# Nanobody replacements against a bacterial XRE family regulator

This site on a bacterial XRE family transcriptional regulator mixes hydrophobic side chains with charged and polar ones, across helices and their connecting loops. A binder has to cover the greasy groups without stranding the polar ones. All structures and binding effects here are computational judgements of a modelled interface, not measurements.

Target sequence: MSRPRIPVDTAKARALGETLREFRKELGLSQEEYAFRCGLDRTYVSGVERGVRNPTFQVICRFAATLDVNLESFFRQVDSRLDS

Starting nanobody: QVQLQESGGGLVQAGGSLRLSCTYSGQTSDTYSFGWFRQAPGKERETVATILRKIPVTQYADAVKGRFTISRDNAKDTVYLEMNSLKPEDTAVYYCASKRGLSSESPVENWGQGTQVTVSS

A model of the two together, with the target as the first chain:
């Protein structure tokens, strides 16, 4: 018997995506260039930034490492968008 | 090319405080981040704190979390390191540095000449 799927938390998915987009934009990277550096397709990065994809933990680690941002700092910024 | 000049080092008793300043000049449009690094005698240079230029991210080595604060004043072209609750283990030459590249593999582009911090018991 398969386990039920965990529902997508839309607020957290959007906060994650907005954080990623802001970091990328402030660093002057296009979605294409950032995706290339992460070893991912641009469409995948776009979907994460728009909050319509739920990336795995491994992908999140790749996102943060590519920006030279540790996970603590990355998720502090995600959390800040949830407090408003 | 970015030029960096540290100041504010000195001798301080354990438990004391110092504020280091790093004035930067030159072309900063390509600067990704600034950082403070330190090197104690016989040890490799290690990262103390970094601050990204365009986004509100600061990052600290575990040994200094809760005691040191990195900040930036863009109007004065200066990066600061506020050091509180200093320990003898914090004794080192402290360097300011800038990183111009993107990604974790980009090397530090420029170093200051260093300022000595000595913490006595």
């Amino acid at each position: 018997m398969s386990r039920p799927r965990i529902p997508v938390d839309t607020a957290k998915a959007r906060a994650l995506g907005e954080t990623l987009r802001e970091f990328r934009k402030e660093l002057g990277l296009s979605q294409e260039e950032y995706a290339f550096r992460c070893g991912l397709d641009r469409t995948y990065v776009s979907g994460v930034e728009r909050g319509v994809r739920n990336p795995t933990f491994q992908v999140i680690c790749r996102f943060a490492a590519t920006l030279d941002v540790n996970l603590e700092s990355f998720f502090r910024q995600v959390d800040s968008r949830l407090d408003s | 090319q970015v030029q960096l000049q540290e100041s504010g080092g000195g001798l301080v008793q354990a438990g004391g405080s110092l504020r280091l300043s790093c004035t930067y000049s030159g072309q900063t449009s390509d600067t990704y981040s600034f950082g403070w690094f330190r090197q104690a005698p016989g040890k490799e240079r290690e990262t103390v704190a970094t601050i990204l230029r365009k986004i509100p991210v600061t990052q600290y080595a575990d040994a200094v979390k809760g005691r040191f604060t990195i900040s930036r004043d863009n109007a004065k072209d200066t990066v600061y390191l506020e050091m509180n609750s200093l320990k003898p283990e914090d004794t080192a030459v402290y360097y300011c540095a800038s990183k111009r590249g993107l990604s974790s593999e980009s090397p530090v582009e420029n170093w200051g000449q260093g300022t000595q911090v000595t913490v006595s018991s």

Numbering is sequential along each chain, with no antibody scheme. Replacements are always in the nanobody, and each mutant is compared with its parent, the best design up to that point.

## K54R and S103K

Lys54 in CDR2 rests against the target's Glu26, while Ser103 in CDR3 grazes target Arg37 and Thr66. The mutant shows a loss of predicted affinity. It has no reliable docked pose, so contacts cannot explain the loss, and neither replacement can be singled out.

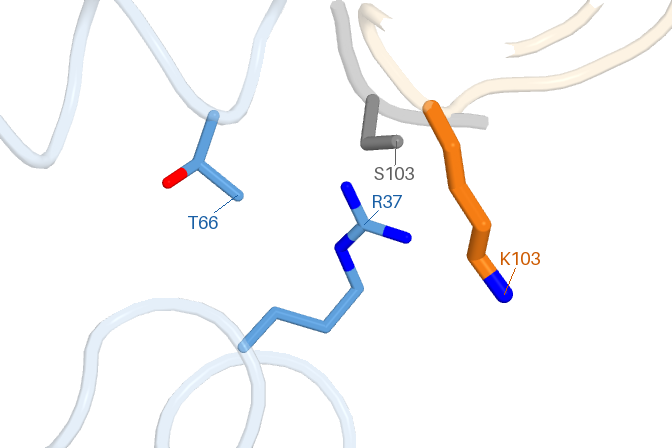
S103K beside target Arg37 and Thr66, with the old side chain gray, the new one orange and target residues blue. Throughout, dashed lines are the polar contacts of just the one model drawn; the text goes by what most predictions agree on, which may be fewer bonds.

## K99G

Lys99 in CDR3 forms a salt bridge with the target's Asp68. The replacement is predicted to be affinity-reducing. The model cannot place this mutant with confidence, but glycine cannot pair with a carboxylate and may also loosen the loop.

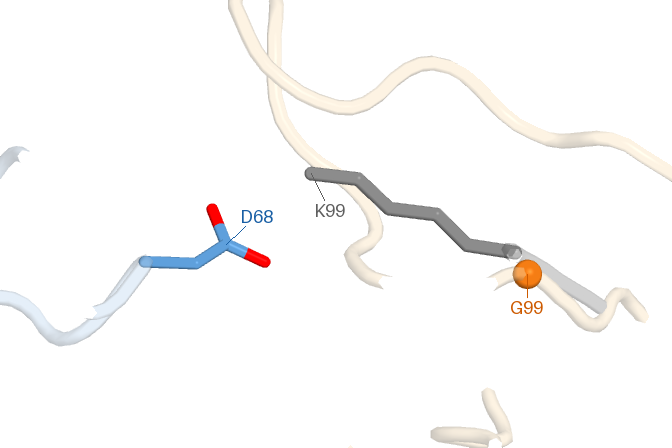
K99G beside target Asp68.

## L102K

Leu102 in CDR3 lies against the target's Leu27 and Leu29. For this binder, L102K is computed to hinder binding. The pose is uncertain, though a charge plausibly suits these two leucines poorly.

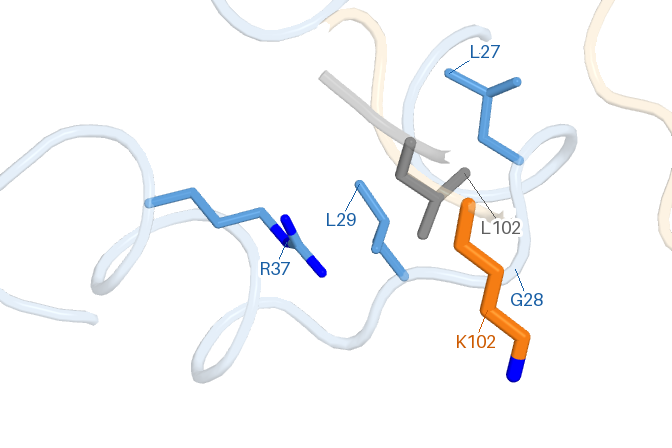
L102K overlaid on the parent's pose, near target Leu27, Leu29 and Arg37.

## Y32L and Q59D

Tyr32 in CDR1 touches target Leu27 and hydrogen-bonds to the Leu67 backbone. Gln59 in CDR2 bonds to the target backbone at Asp68 and Asn70 and to the Asn70 side chain, and contacts Val69 and Ser73. With both replacements installed, the nanobody is expected to be a far inferior binder.

No dependable pose emerges. Leucine lacks the hydroxyl, and aspartate is shorter and cannot donate hydrogen bonds, so either could be responsible.

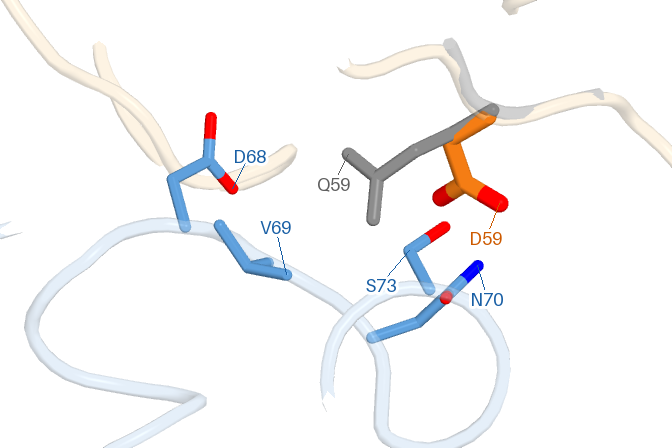
Q59D overlaid on the parent's pose, near target Asp68, Val69, Asn70 and Ser73.

## Y32L, K54I and L102V

This mutant changes a position in each CDR: Tyr32 and Leu102, which both touch target Leu27, and Lys54, which meets Glu26. We'd expect binding to be much weaker than the parent's. Docking is again unresolved, and the cost cannot be divided among the lost hydroxyl, lost charge and shortened side chain.

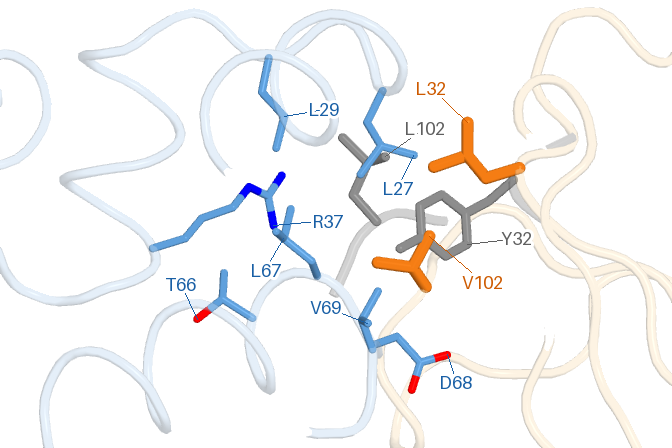
L102V and Y32L overlaid on the parent's pose, near target Leu27, Leu29 and Leu67.

## L102W

Tryptophan takes over Leu102's place against target Leu27 and Leu29. The mutant shows a large loss of predicted affinity. Its pose is not trustworthy, but the failure of both lysine and tryptophan suggests that shape matters here as well as hydrophobicity.

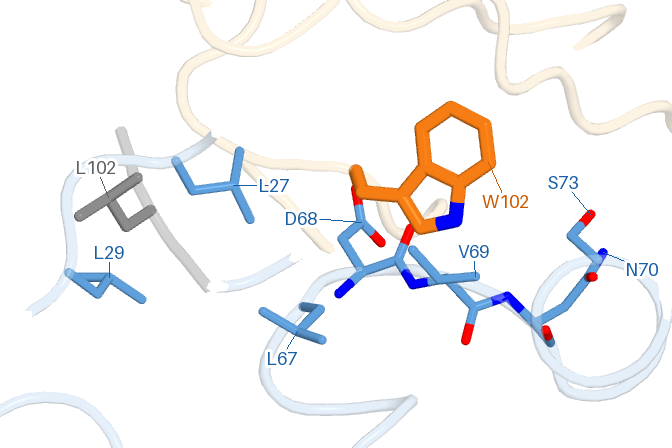
L102W overlaid on the parent's pose, with target Leu27, Leu29 and Leu67 among the residues drawn.

## I55M, T58S and E105L

In CDR2, Ile55 contacts target Phe23 and Glu26, and Thr58 makes a backbone hydrogen bond to Ser73. Glu105 in CDR3 has no lasting partner. The combination is predicted to be affinity-enhancing and becomes the parent.

Met55 keeps both contacts and also reaches target Glu22. Ser58 only brushes Ser73 and Arg76, and Leu105 finds no stable contact. Methionine's flexible reach along the helix may help, but its contribution is not isolated.

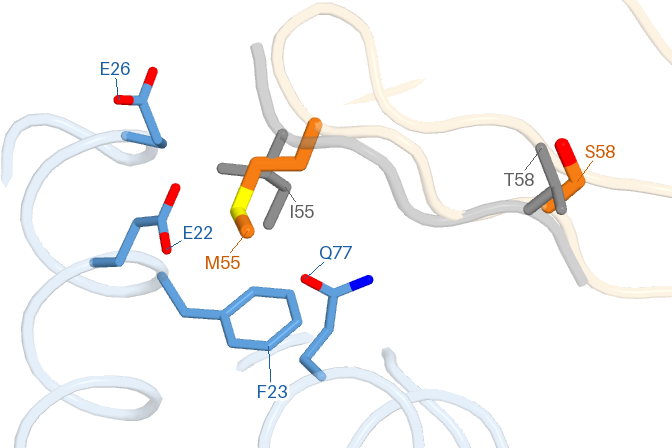
I55M and T58S with target Glu22, Phe23, Glu26 and Gln77.

## K54R

Lys54, still against target Glu26, now changes alone. For this binder, K54R is computed to help binding, and it is carried forward.

Arg54 touches the same residue, so the contacts do not explain the gain. Its broad guanidinium may complement the acidic surface better, although no salt bridge is modelled. The earlier loss with K54R involved another parent and a second replacement.

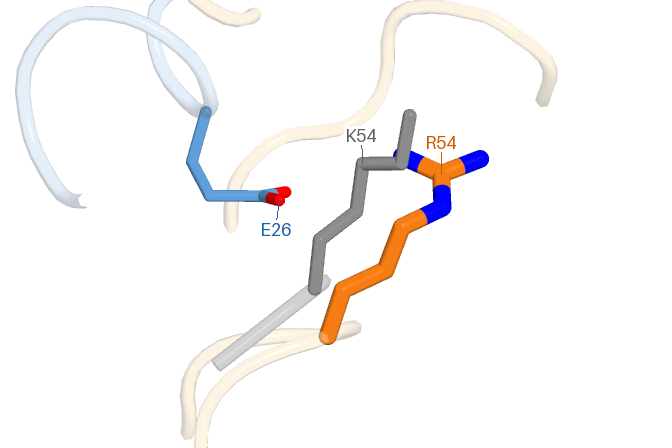
K54R beside target Glu26.

## S103K and S104V

Both CDR3 serines touch the target only lightly, Ser103 at Arg37 and Ser104 at Thr66 and Asp68. With the pair installed, the nanobody is expected to be a far superior binder, and it becomes the parent.

Val104 settles against target Leu27 and Asp68, while Lys103 has no steady partner. The salt bridge from Lys99 to Asp68 disappears. New nonpolar packing by valine is a plausible source of the gain, though the two replacements are not separated.

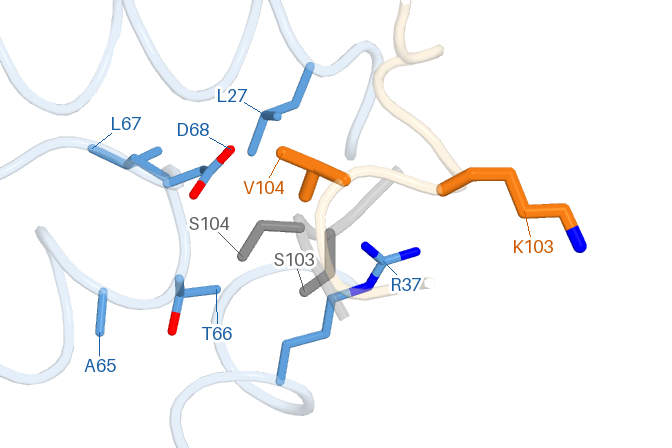
S104V and S103K near target Leu27, Arg37, Thr66 and Asp68.

## P56F and L102V

Pro56 in CDR2 leans on target Gln77, and Leu102 now makes a backbone hydrogen bond to Arg37. We'd expect this mutant to bind much more weakly than the parent.

Phe56 bonds to Gln77 through its backbone, and Val102 just grazes Leu27. Val104 loses its packing, and Gln59 no longer packs against Asn70. Salt bridges from Lys65 to target Glu72 and Lys99 to Asp68, plus a Lys103 backbone bond to Arg37, apparently fail to compensate.

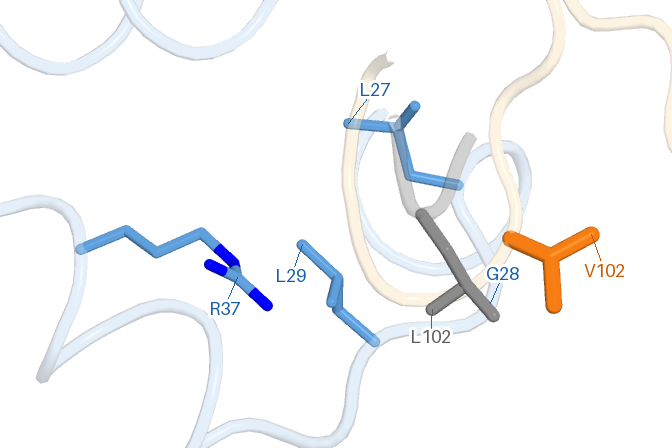
L102V near target Leu27, Leu29 and Arg37.

## R54Y and M55I

Arg54 meets target Glu26, and Met55 spans Glu22, Phe23 and Glu26. The mutant shows a large drop in predicted affinity.

Both new residues keep those partners and Ile55 adds Gln77, while Gln59 loses its packing on Asn70. Removing the positive charge near Glu26 may matter, but the isoleucine could also contribute.

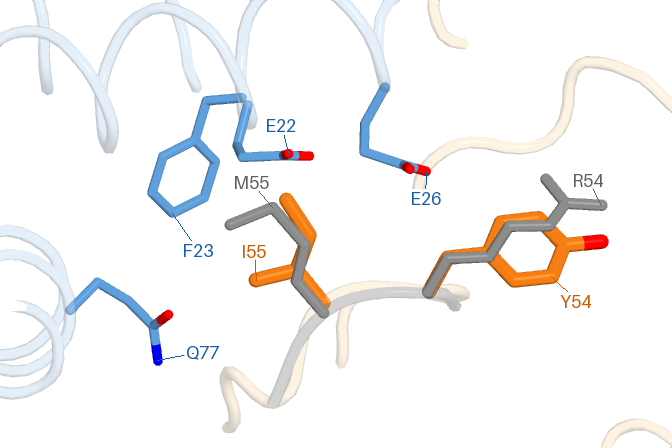
M55I and R54Y with target Glu22, Phe23, Glu26 and Gln77.

## R54K and P56G

Arg54 sits against target Glu26 and Pro56 against Gln77. This pair is predicted to be strongly affinity-reducing.

Gly56 loses steady contact with the target. Lys54 stays on Glu26, Leu52 joins it, the backbones of Lys54 and Met55 bond to it, and Lys65 pairs with target Glu72. Despite these additions, giving up arginine and the rigidity of proline may both be costly.

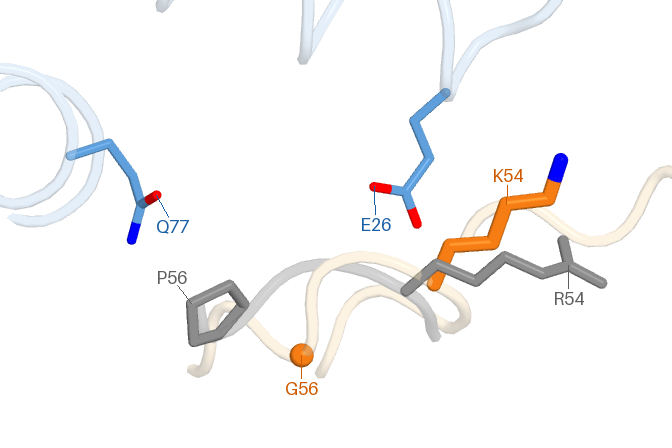
R54K and P56G near target Glu26 and Gln77.

## R54E

This replacement reverses the charge of Arg54, next to target Glu26. It is computed to hinder binding severely.

Glu54 scarcely reaches Glu26, consistent with repulsion between carboxylates. Gln59 loses its bond to target Ser73 and Val104 its contact with Asp68, although Met55 gains Gln77 and the Lys99 salt bridge returns.

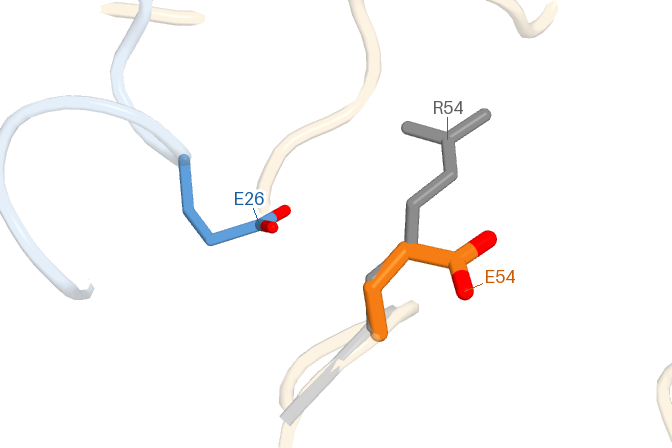
R54E beside target Glu26.

## G101A

Gly101 in CDR3 skims target Leu27 and Arg37. With G101A installed, the nanobody is expected to be an inferior binder.

Ala101 packs against Leu27 and Lys99 regains Asp68, so the contacts do not account for the loss. The loop may need a backbone conformation that glycine adopts more easily.

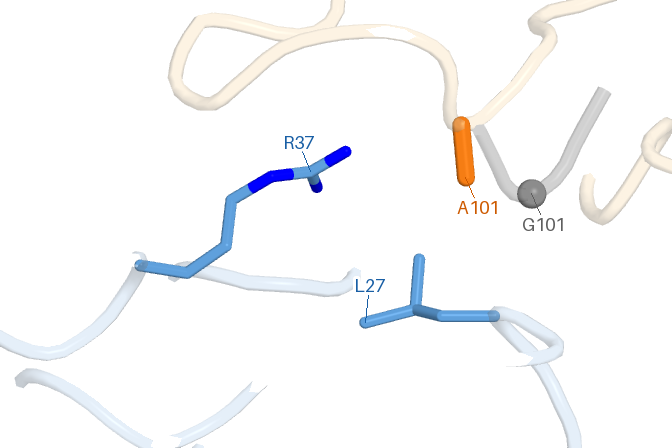
G101A near target Leu27 and Arg37.

## Y32F and V104H

Tyr32 contacts target Glu26 and Leu27 and bonds to the Leu67 backbone, while Val104 rests on Leu27 and Asp68. We'd expect binding to be far weaker than the parent's.

Phe32 keeps the packing but loses the hydrogen bond, and His104 makes no lasting contact. Either loss could be decisive, and the salt bridges gained by Lys65 and Lys99 do not rescue the mutant.

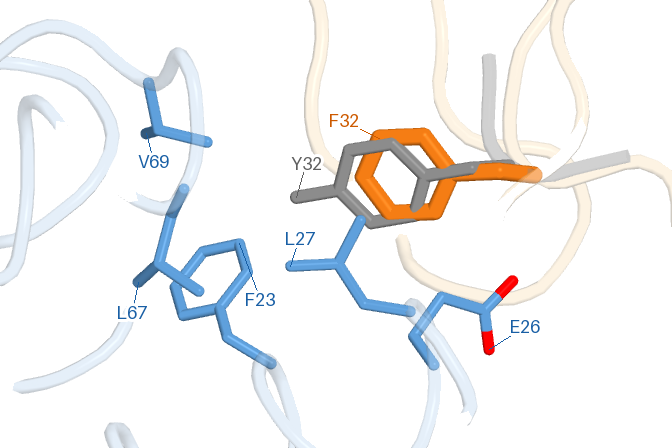
Y32F near target Glu26, Leu27 and Leu67.

## M55I and P56D

Met55 covers target Glu22, Phe23 and Glu26, and Pro56 touches Gln77. The mutant shows a large loss of predicted affinity.

Ile55 keeps those partners and adds Gln77, Asp56 makes a backbone bond to Gln77, and Lys99 pairs with Asp68. The contacts offer no explanation, though a branched residue at 55 or an acid replacing proline could disturb the loop.

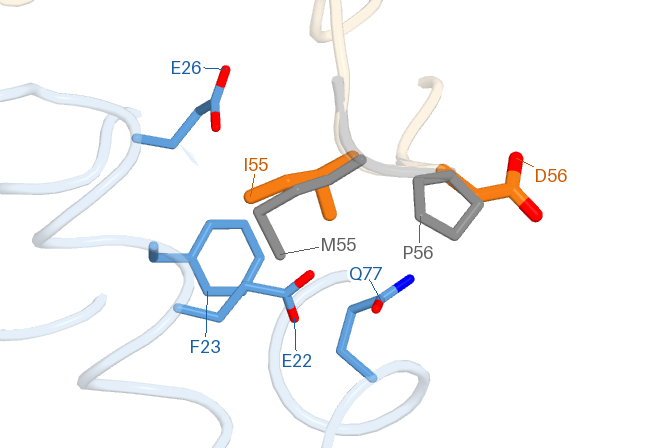
M55I and P56D with target Glu22, Phe23, Glu26 and Gln77.

## What the target wants

The best design carries K54R, I55M, T58S, S103K, S104V and E105L. Its modelled interface is confident, and its predicted binding is far better than the starting nanobody's.

Final sequence: QVQLQESGGGLVQAGGSLRLSCTYSGQTSDTYSFGWFRQAPGKERETVATILRRMPVSQYADAVKGRFTISRDNAKDTVYLEMNSLKPEDTAVYYCASKRGLKVLSPVENWGQGTQVTVSS

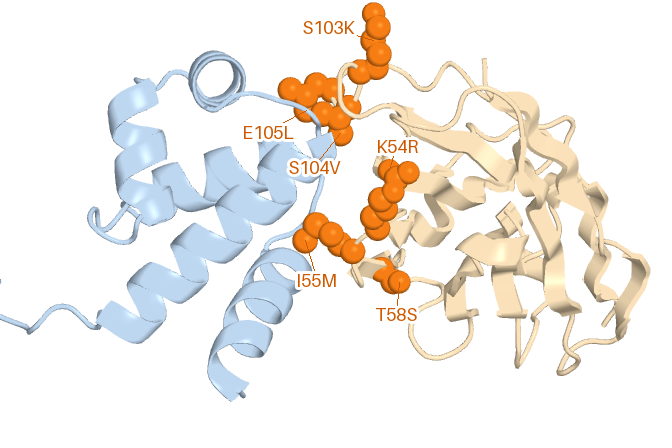
The final complex, with the target pale blue, the binder pale orange and side chains that differ from the start as orange spheres.

The predictions favor nonpolar cover for target Phe23, supplied by Leu52, Met55 and Val57, with Pro56 against Gln77. Beside Glu26 they prefer arginine at binder position 54. Tyr32 and the compact Val104 cover target Leu27, and Leu105 now rests on Thr66. Tyr32's hydroxyl and Gln59's amide bond to the target's backbone from Leu67 to Asn70, while Leu102's backbone bonds to Arg37. Support for positions 32, 55, 56, 59 and 104 comes only from combined replacements.

The predictions argue against an acid at 54, lysine or tryptophan at 102, and even a methyl group at 101. Glycine at 99 is disfavored in the starting design, yet the best design lacks the Lys99 salt bridge and several weaker mutants regain it. Here, preserving the packing and existing hydrogen bonds appears more valuable than adding salt bridges.